# Nanobody variants against a Knr4/Smi1-like protein

The target was a Knr4/Smi1-like domain-containing protein from Burkholderiaceae.

Target sequence: MRQFLYNGPLLPDGFRLPADYRRLVSENVLPDIEPWFFLSRDMGATLSYYGAMLQKFPASPLVPFAMVNDQTGYYNDGWVVVACFDGNDRSANPRVCIYDYSQPNRSPWERTYANFTAWLATAEKESARYKRARTENE

Starting nanobody, numbered sequentially along the chain: EVQLVESGGGLVQPGRSLTLSCAASGFISSFFVLGWYRQAPGKQRELVAAIVRTTPFYADSVKGRFTISRDNAKNSIYLQMNSLRPEDTALYYCAAEETDPDDPYWGQGTQVTVSS

Co-folded model of the target and the binder:
Amino acid sequence: MRQFLYNGPLLPDGFRLPADYRRLVSENVLPDIEPWFFLSRDMGATLSYYGAMLQKFPASPLVPFAMVNDQTGYYNDGWVVVACFDGNDRSANPRVCIYDYSQPNRSPWERTYANFTAWLATAEKESARYKRARTENE
Amino acid sequence: EVQLVESGGGLVQPGRSLTLSCAASGFISSFFVLGWYRQAPGKQRELVAAIVRTTPFYADSVKGRFTISRDNAKNSIYLQMNSLRPEDTALYYCAAEETDPDDPYWGQGTQVTVSS
């Protein structure tokens, strides 16, 4: 399956995707972290959520890369949650901000991870708990 | 509510050009994502080109041959298709997203057939 990777013209000025994310996508070695899934699997969804984030936060662009849309309810109530790179972070190892559609008034800059590696570690733990809960209740 | 109506499809020989048009009933300046999709027989619908805010993006299969553009005064979106190939044969759809990705507006589609 071909993976979508943002190119320079799409990205915020001066922003660079973190190298570890770029490698996982380009080598097609993304981990299975259900209920999270990487938007790189779906170019249309990636561009749609990016457009939505740009509209919601025009001065502080967020670059979405993963989302949850859990139909089982073992993670949340079925609301979309989006993990985004902070497009104003020019360090090439940007912090990760979480936009939760169930909490539209909560700032994504109040729900952050230091970088992609930190977010991924948490997502893997959440995935293991989610998968265990699903198995125990099926 | 917004309606999208595509036009400009047809039967053309390989190497020729077509311009697809998409007329919108609402102001296209309010849409953050504007796109063209296509679906060939027996295939899944695929994104061909999009404008995210002001930045165009193209699928690899059409890069260099297709150009997406918008004309806010005519409330229209265009797809210029040059150097057409038989594999470009498909039903082409215009799509627009105003606020949330869950509910895009779609047109009914216009058929493009590239045949020698």

All structures and binding outcomes here were predicted by computation rather than measured.

## Leucine in place of Phe57

The first variant put leucine in place of Phe57 in the binder's CDR2. The starting design had no reliable docking position, so the phenylalanine's contacts were unknown. The edit was a loss for predicted binding. This variant also failed to settle on the target, leaving no contacts to explain the drop.

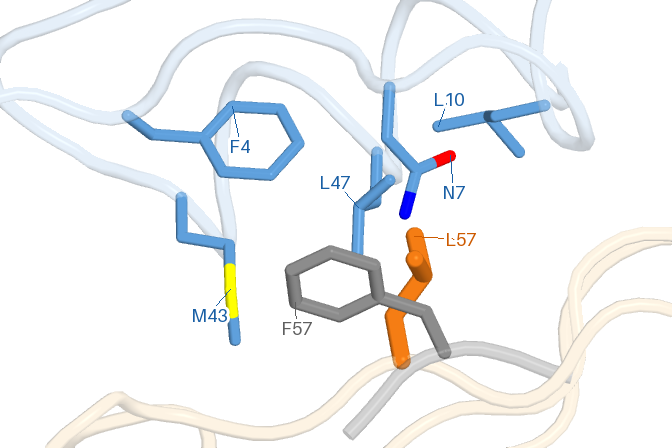
Leucine (orange) in place of Phe57 (gray), with target Phe4, Leu10, Met43 and Leu47 (blue). These views use one predicted model apiece and draw its polar contacts as dashes; a bond that most other predictions lack is treated as absent in the text.

## Isoleucine in place of Asp100

Isoleucine in place of Asp100 removed a CDR3 charge whose partners were likewise unknown. Carrying it, the nanobody was predicted to bind worse than the incumbent, still the starting design. Its placement remained too uncertain to suggest why.

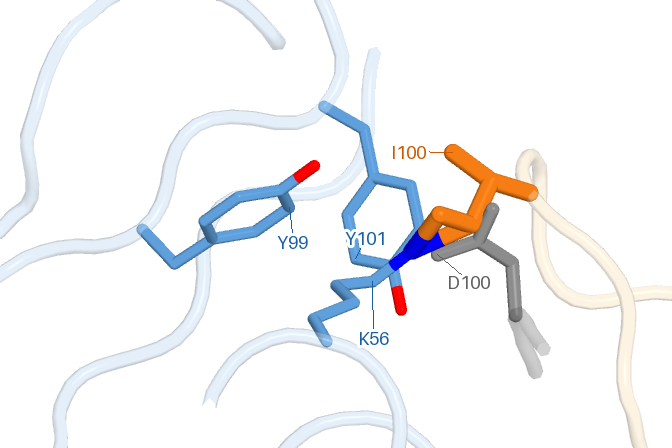
Isoleucine in place of Asp100, with the old binder laid onto the new pose near target Lys56, Tyr99 and Tyr101.

## Valine in place of Phe57

Valine in place of Phe57 exchanged the CDR2 ring, still without assignable contacts, for a short branched side chain. Predicted binding moved sharply upward, and this variant became the incumbent. Val57 nestled against target Phe4, Leu10, Met43 and Leu47. Since leucine is also hydrophobic and had not helped, this patch probably needed a compact shape.

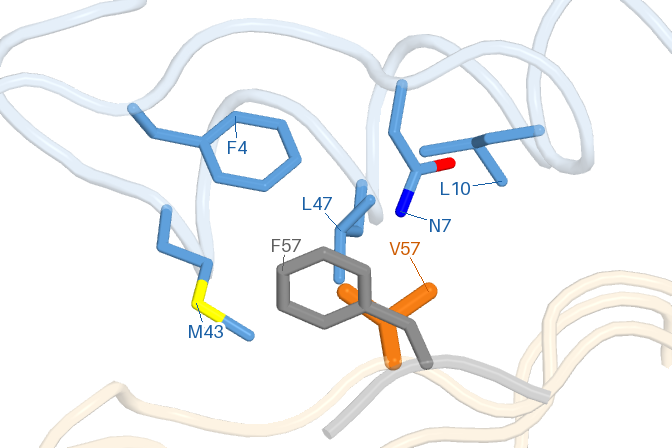
Valine in place of Phe57, with target Phe4, Leu10, Met43 and Leu47.

## Threonine in place of Phe32, phenylalanine in place of Arg53

Phe32 in CDR1 had rested on target Gly51, Leu54 and Gln55, and Arg53 in CDR2 on Leu54. With threonine and phenylalanine in their respective places, modelled binding stayed about level, and neither was kept.

Thr32 retained target Gly51 and Gln55, while Phe53 covered both of these and Leu54. Binder Thr99 gained a hydrogen bond to target Gln55, and binder Asp100 one to target Tyr101, but other contacts lapsed. The new ring may have compensated for the old one.

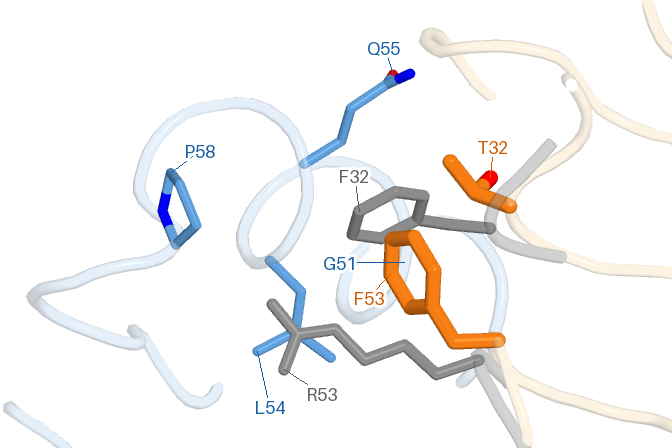
Threonine in place of Phe32 and phenylalanine in place of Arg53, with target Gly51, Leu54 and Gln55.

## Phenylalanine in place of Tyr58

Phenylalanine in place of Tyr58 removed the hydroxyl from a CDR2 residue that only grazed target Met43. It had no appreciable effect on predicted binding and was set aside. Phe58 made the same glancing contact, suggesting that the hydroxyl contributed little.

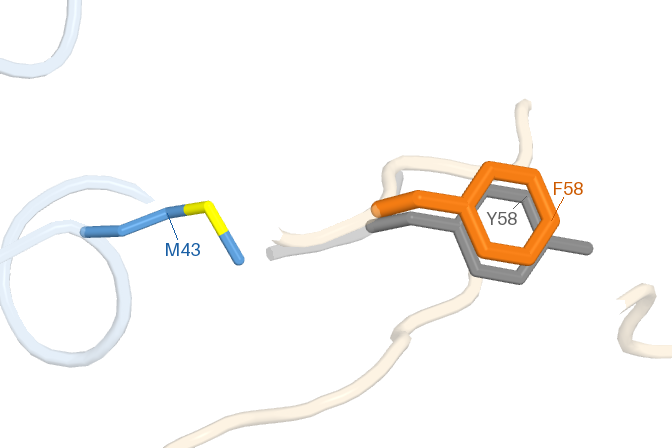
Phenylalanine in place of Tyr58, with target Met43.

## Tryptophan in place of Ala50, methionine in place of Thr99

Ala50 in CDR2 had brushed target Leu47, while Thr99 in CDR3 lay against target Gln55 and Lys56 and made a backbone hydrogen bond to target Tyr101. The paired edits were a large loss for predicted binding and were dropped. The variant no longer docked convincingly. Tryptophan may have crowded the target helix at Leu47, but neither edit was tested alone.

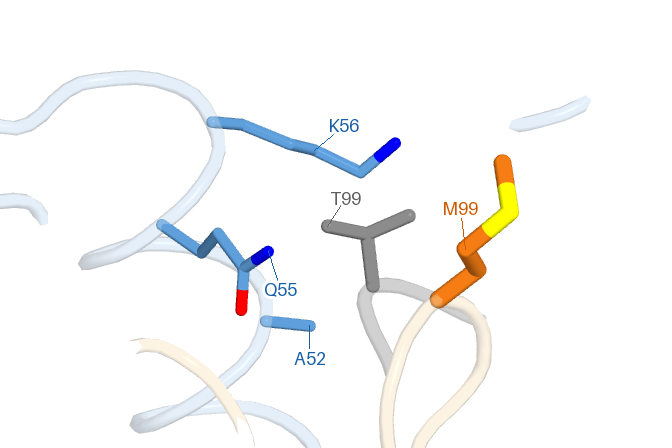
Methionine in place of Thr99, with the variant laid onto the earlier pose near target Ala52, Gln55 and Lys56.

## Methionine in place of Val33

Val33 in CDR1 had only just reached target Leu47 and Gly51. Carrying methionine there, the nanobody was predicted to bind better than the incumbent and succeeded it.

Met33 lay against target Leu47 and Ser48. Binder Phe32 picked up target Ser48 and Ala52 while leaving Leu54, and binder Val52 and Thr99 gave up some packing. The longer, flexible side chain probably filled space along the helix that valine had left open.

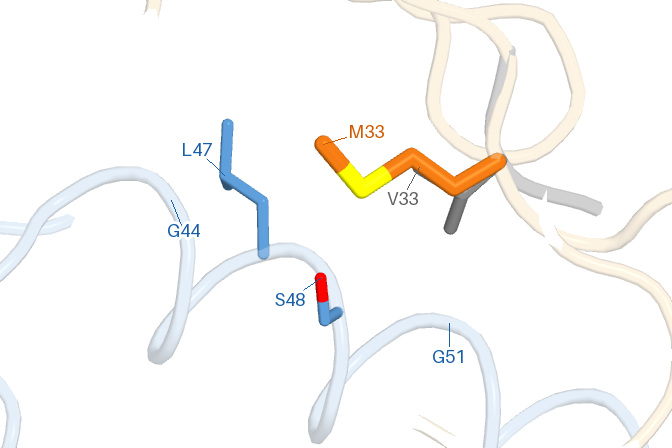
Methionine in place of Val33, with target Gly44, Leu47, Ser48 and Gly51.

## Tyrosine in place of Phe32, tryptophan in place of Glu97

Binder Phe32 now covered target Ser48, Gly51, Ala52 and Gln55, and Glu97 in CDR3 touched and hydrogen-bonded to Ser48. With tyrosine and tryptophan in place, computed binding rose, and both edits were carried forward.

Tyr32 preserved the ring's contacts and added a hydrogen bond to the backbone of target Ser48. Trp97 leaned on that serine without the glutamate's bond, and binder Pro101 gained a backbone hydrogen bond to it. Binder Ser30 lost its backbone bond to target Gln55. Closer enclosure of Ser48 may explain the gain, though the credit could not be divided between the edits.

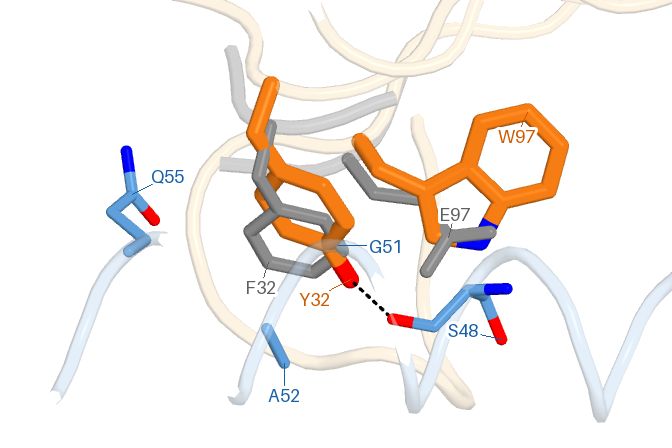
Tyrosine in place of Phe32 and tryptophan in place of Glu97, with target Ser48, Gly51, Ala52 and Gln55.

## Alanine in place of Pro101

Besides its backbone bond, Pro101 in CDR3 had sat against target Ser48, Tyr49 and Ala52. With alanine, predicted binding moved in no clear direction, and the incumbent stood.

Ala101 still touched target Ser48 and Tyr49 but lost the bond, and binder Asp102 let go of Tyr49. New interactions may have offset this, including a salt bridge from binder Asp100 to target Lys56 and a backbone hydrogen bond from binder Glu98 to target Gln55.

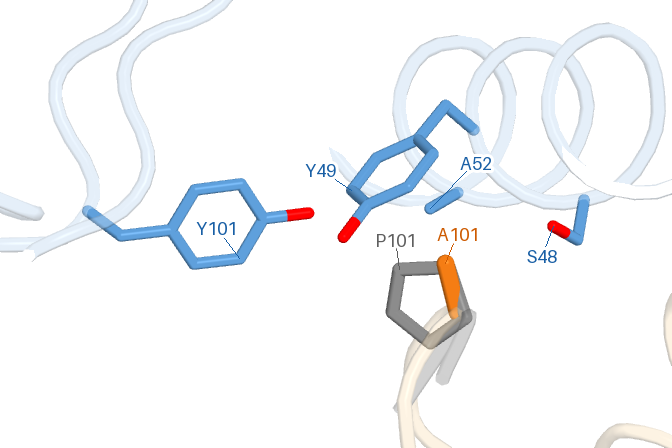
Alanine in place of Pro101, with target Ser48, Tyr49, Ala52 and Tyr101.

## Histidine in place of Tyr58, tyrosine in place of Asp102

Binder Tyr58 had skimmed target Met43, while Asp102 in CDR3 touched and hydrogen-bonded to target Tyr49. These edits were a non-event for predicted binding and were not retained. His58 and Tyr102 only brushed the same partners, so the bond to Tyr49 appeared dispensable, at least in this pairing.

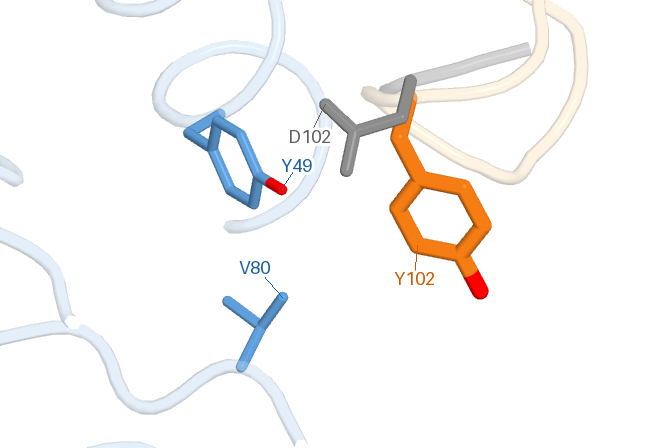
Tyrosine in place of Asp102, with target Tyr49 and Val80.

## Valine in place of Arg53

Arg53 in CDR2 had leaned on target Leu54. Carrying valine there, the nanobody was expected to bind much like the incumbent, which stayed. Val53 kept that contact, although the binder's framework Leu47 lost touch with target Gly44. The arginine had probably contributed through its carbon chain more than its charge.

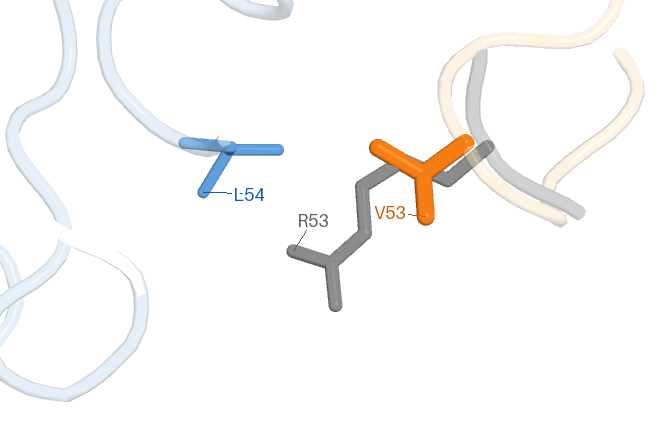
Valine in place of Arg53, with target Leu54.

## Threonine in place of Val57, valine in place of Thr99

Binder Val57 had occupied the patch of target Phe4, Leu10, Met43 and Leu47, while binder Thr99 by now only grazed target Ala52. Together the edits had little effect on modelled binding and were left out.

Thr57 held only target Leu10 and Leu47, and Val99 had no persistent partner. Threonine shares valine's small, beta-branched shape, which supported the idea that fit mattered most at position 57.

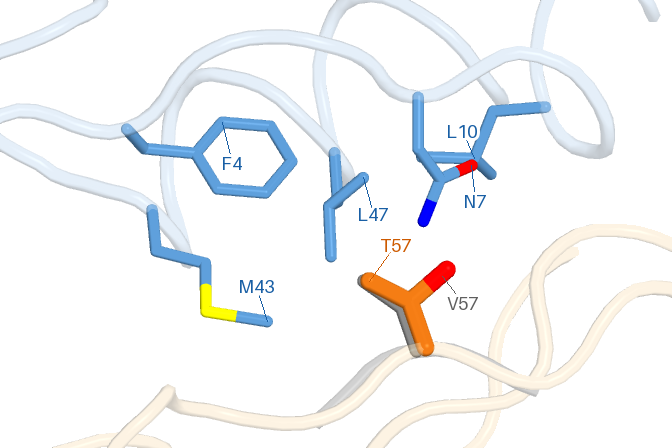
Threonine in place of Val57, with target Phe4, Leu10, Met43 and Leu47.

## Glycine in place of Ala50, methionine in place of Thr55

In CDR2, Ala50 had made faint contact with target Leu47, and Thr55 had rested on target Pro9 and Leu10. The pair made little difference to predicted binding and was not adopted. Gly50 had no lasting contact, Met55 met the same partners as threonine, and binder Val52 lost target Leu10. Methionine's extra length apparently found nothing more to grip.

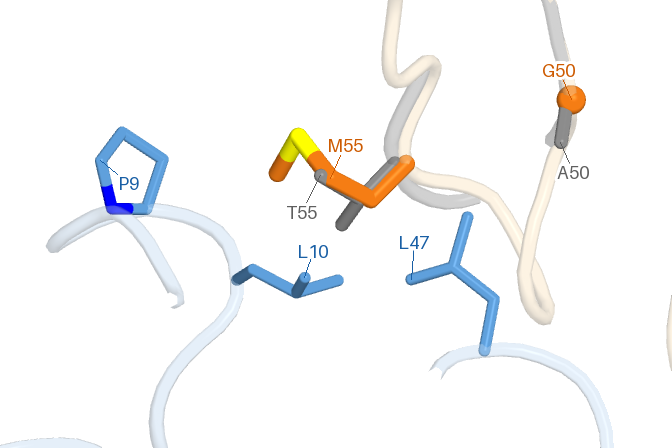
Methionine in place of Thr55 and glycine in place of Ala50, with target Pro9, Leu10 and Leu47.

## Threonine in place of Met33

Met33 in CDR1 had lain against target Leu47 and Ser48. Carrying threonine instead, the nanobody was predicted to bind worse than the incumbent, so methionine stayed. Thr33 scarcely reached target Leu47, Ser48 and Gly51. Binder Tyr32 lost its hydrogen bond to target Ser48, and binder Pro101 left target Ala52. Like valine, threonine was probably too short here.

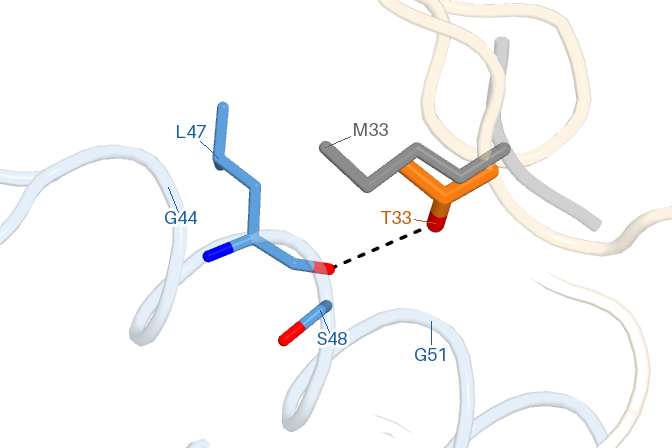
Threonine in place of Met33, with target Gly44, Leu47, Ser48 and Gly51.

## Tryptophan in place of Met33

Tryptophan in place of Met33 put a rigid double ring where the binder had met target Leu47 and Ser48. Predicted binding moved steeply downward, and the edit was rejected. Trp33 retained only Leu47, while binder Tyr32 lost its hydrogen bond and its packing against target Ser48 and Ala52. The added bulk likely disturbed the neighboring tyrosine's seat on the helix.

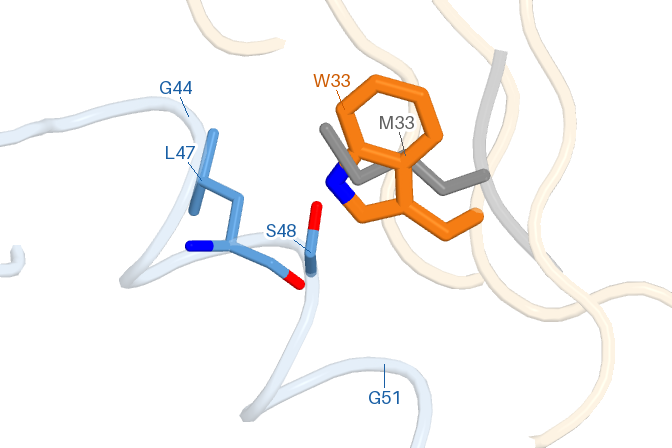
Tryptophan in place of Met33, with target Gly44, Leu47, Ser48 and Gly51.

## The resulting design

The best design carried tyrosine in place of Phe32, methionine in place of Val33, valine in place of Phe57 and tryptophan in place of Glu97. It was predicted to bind far better than the start, through a confidently modelled interface.

Final sequence: EVQLVESGGGLVQPGRSLTLSCAASGFISSFYMLGWYRQAPGKQRELVAAIVRTTPVYADSVKGRFTISRDNAKNSIYLQMNSLRPEDTALYYCAAWETDPDDPYWGQGTQVTVSS

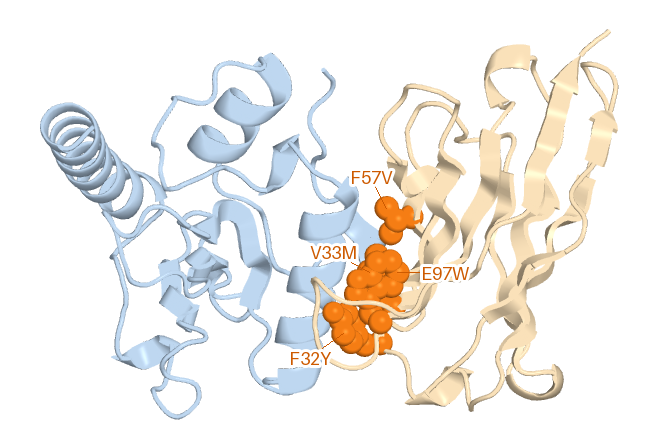
The whole final complex, with the target pale blue, the binder pale orange and the side chains that differ from the start as orange spheres.

## What the predictions favored

The predictions favored a close fit along the target helix from Met43 to Gln55 and the adjoining patch at Phe4 and Leu10. On the binder, that meant a small beta-branched residue at 57 and a long, flexible hydrophobic one at 33. Tyrosine at 32 and tryptophan at 97 were favored as a pair around target Ser48.

Binder Leu47 and Val52 supplied further packing, and binder Asp60 formed a salt bridge with target Arg2, though none of these was varied. Binder positions 53, 55, 58, 101 and 102 tolerated the edits tried without benefiting.

The predictions disfavored phenylalanine or leucine at 57, short side chains or tryptophan at 33, and tryptophan at 50 combined with methionine at 99. Isoleucine at 100 was also disfavored, but was tried only on the starting design.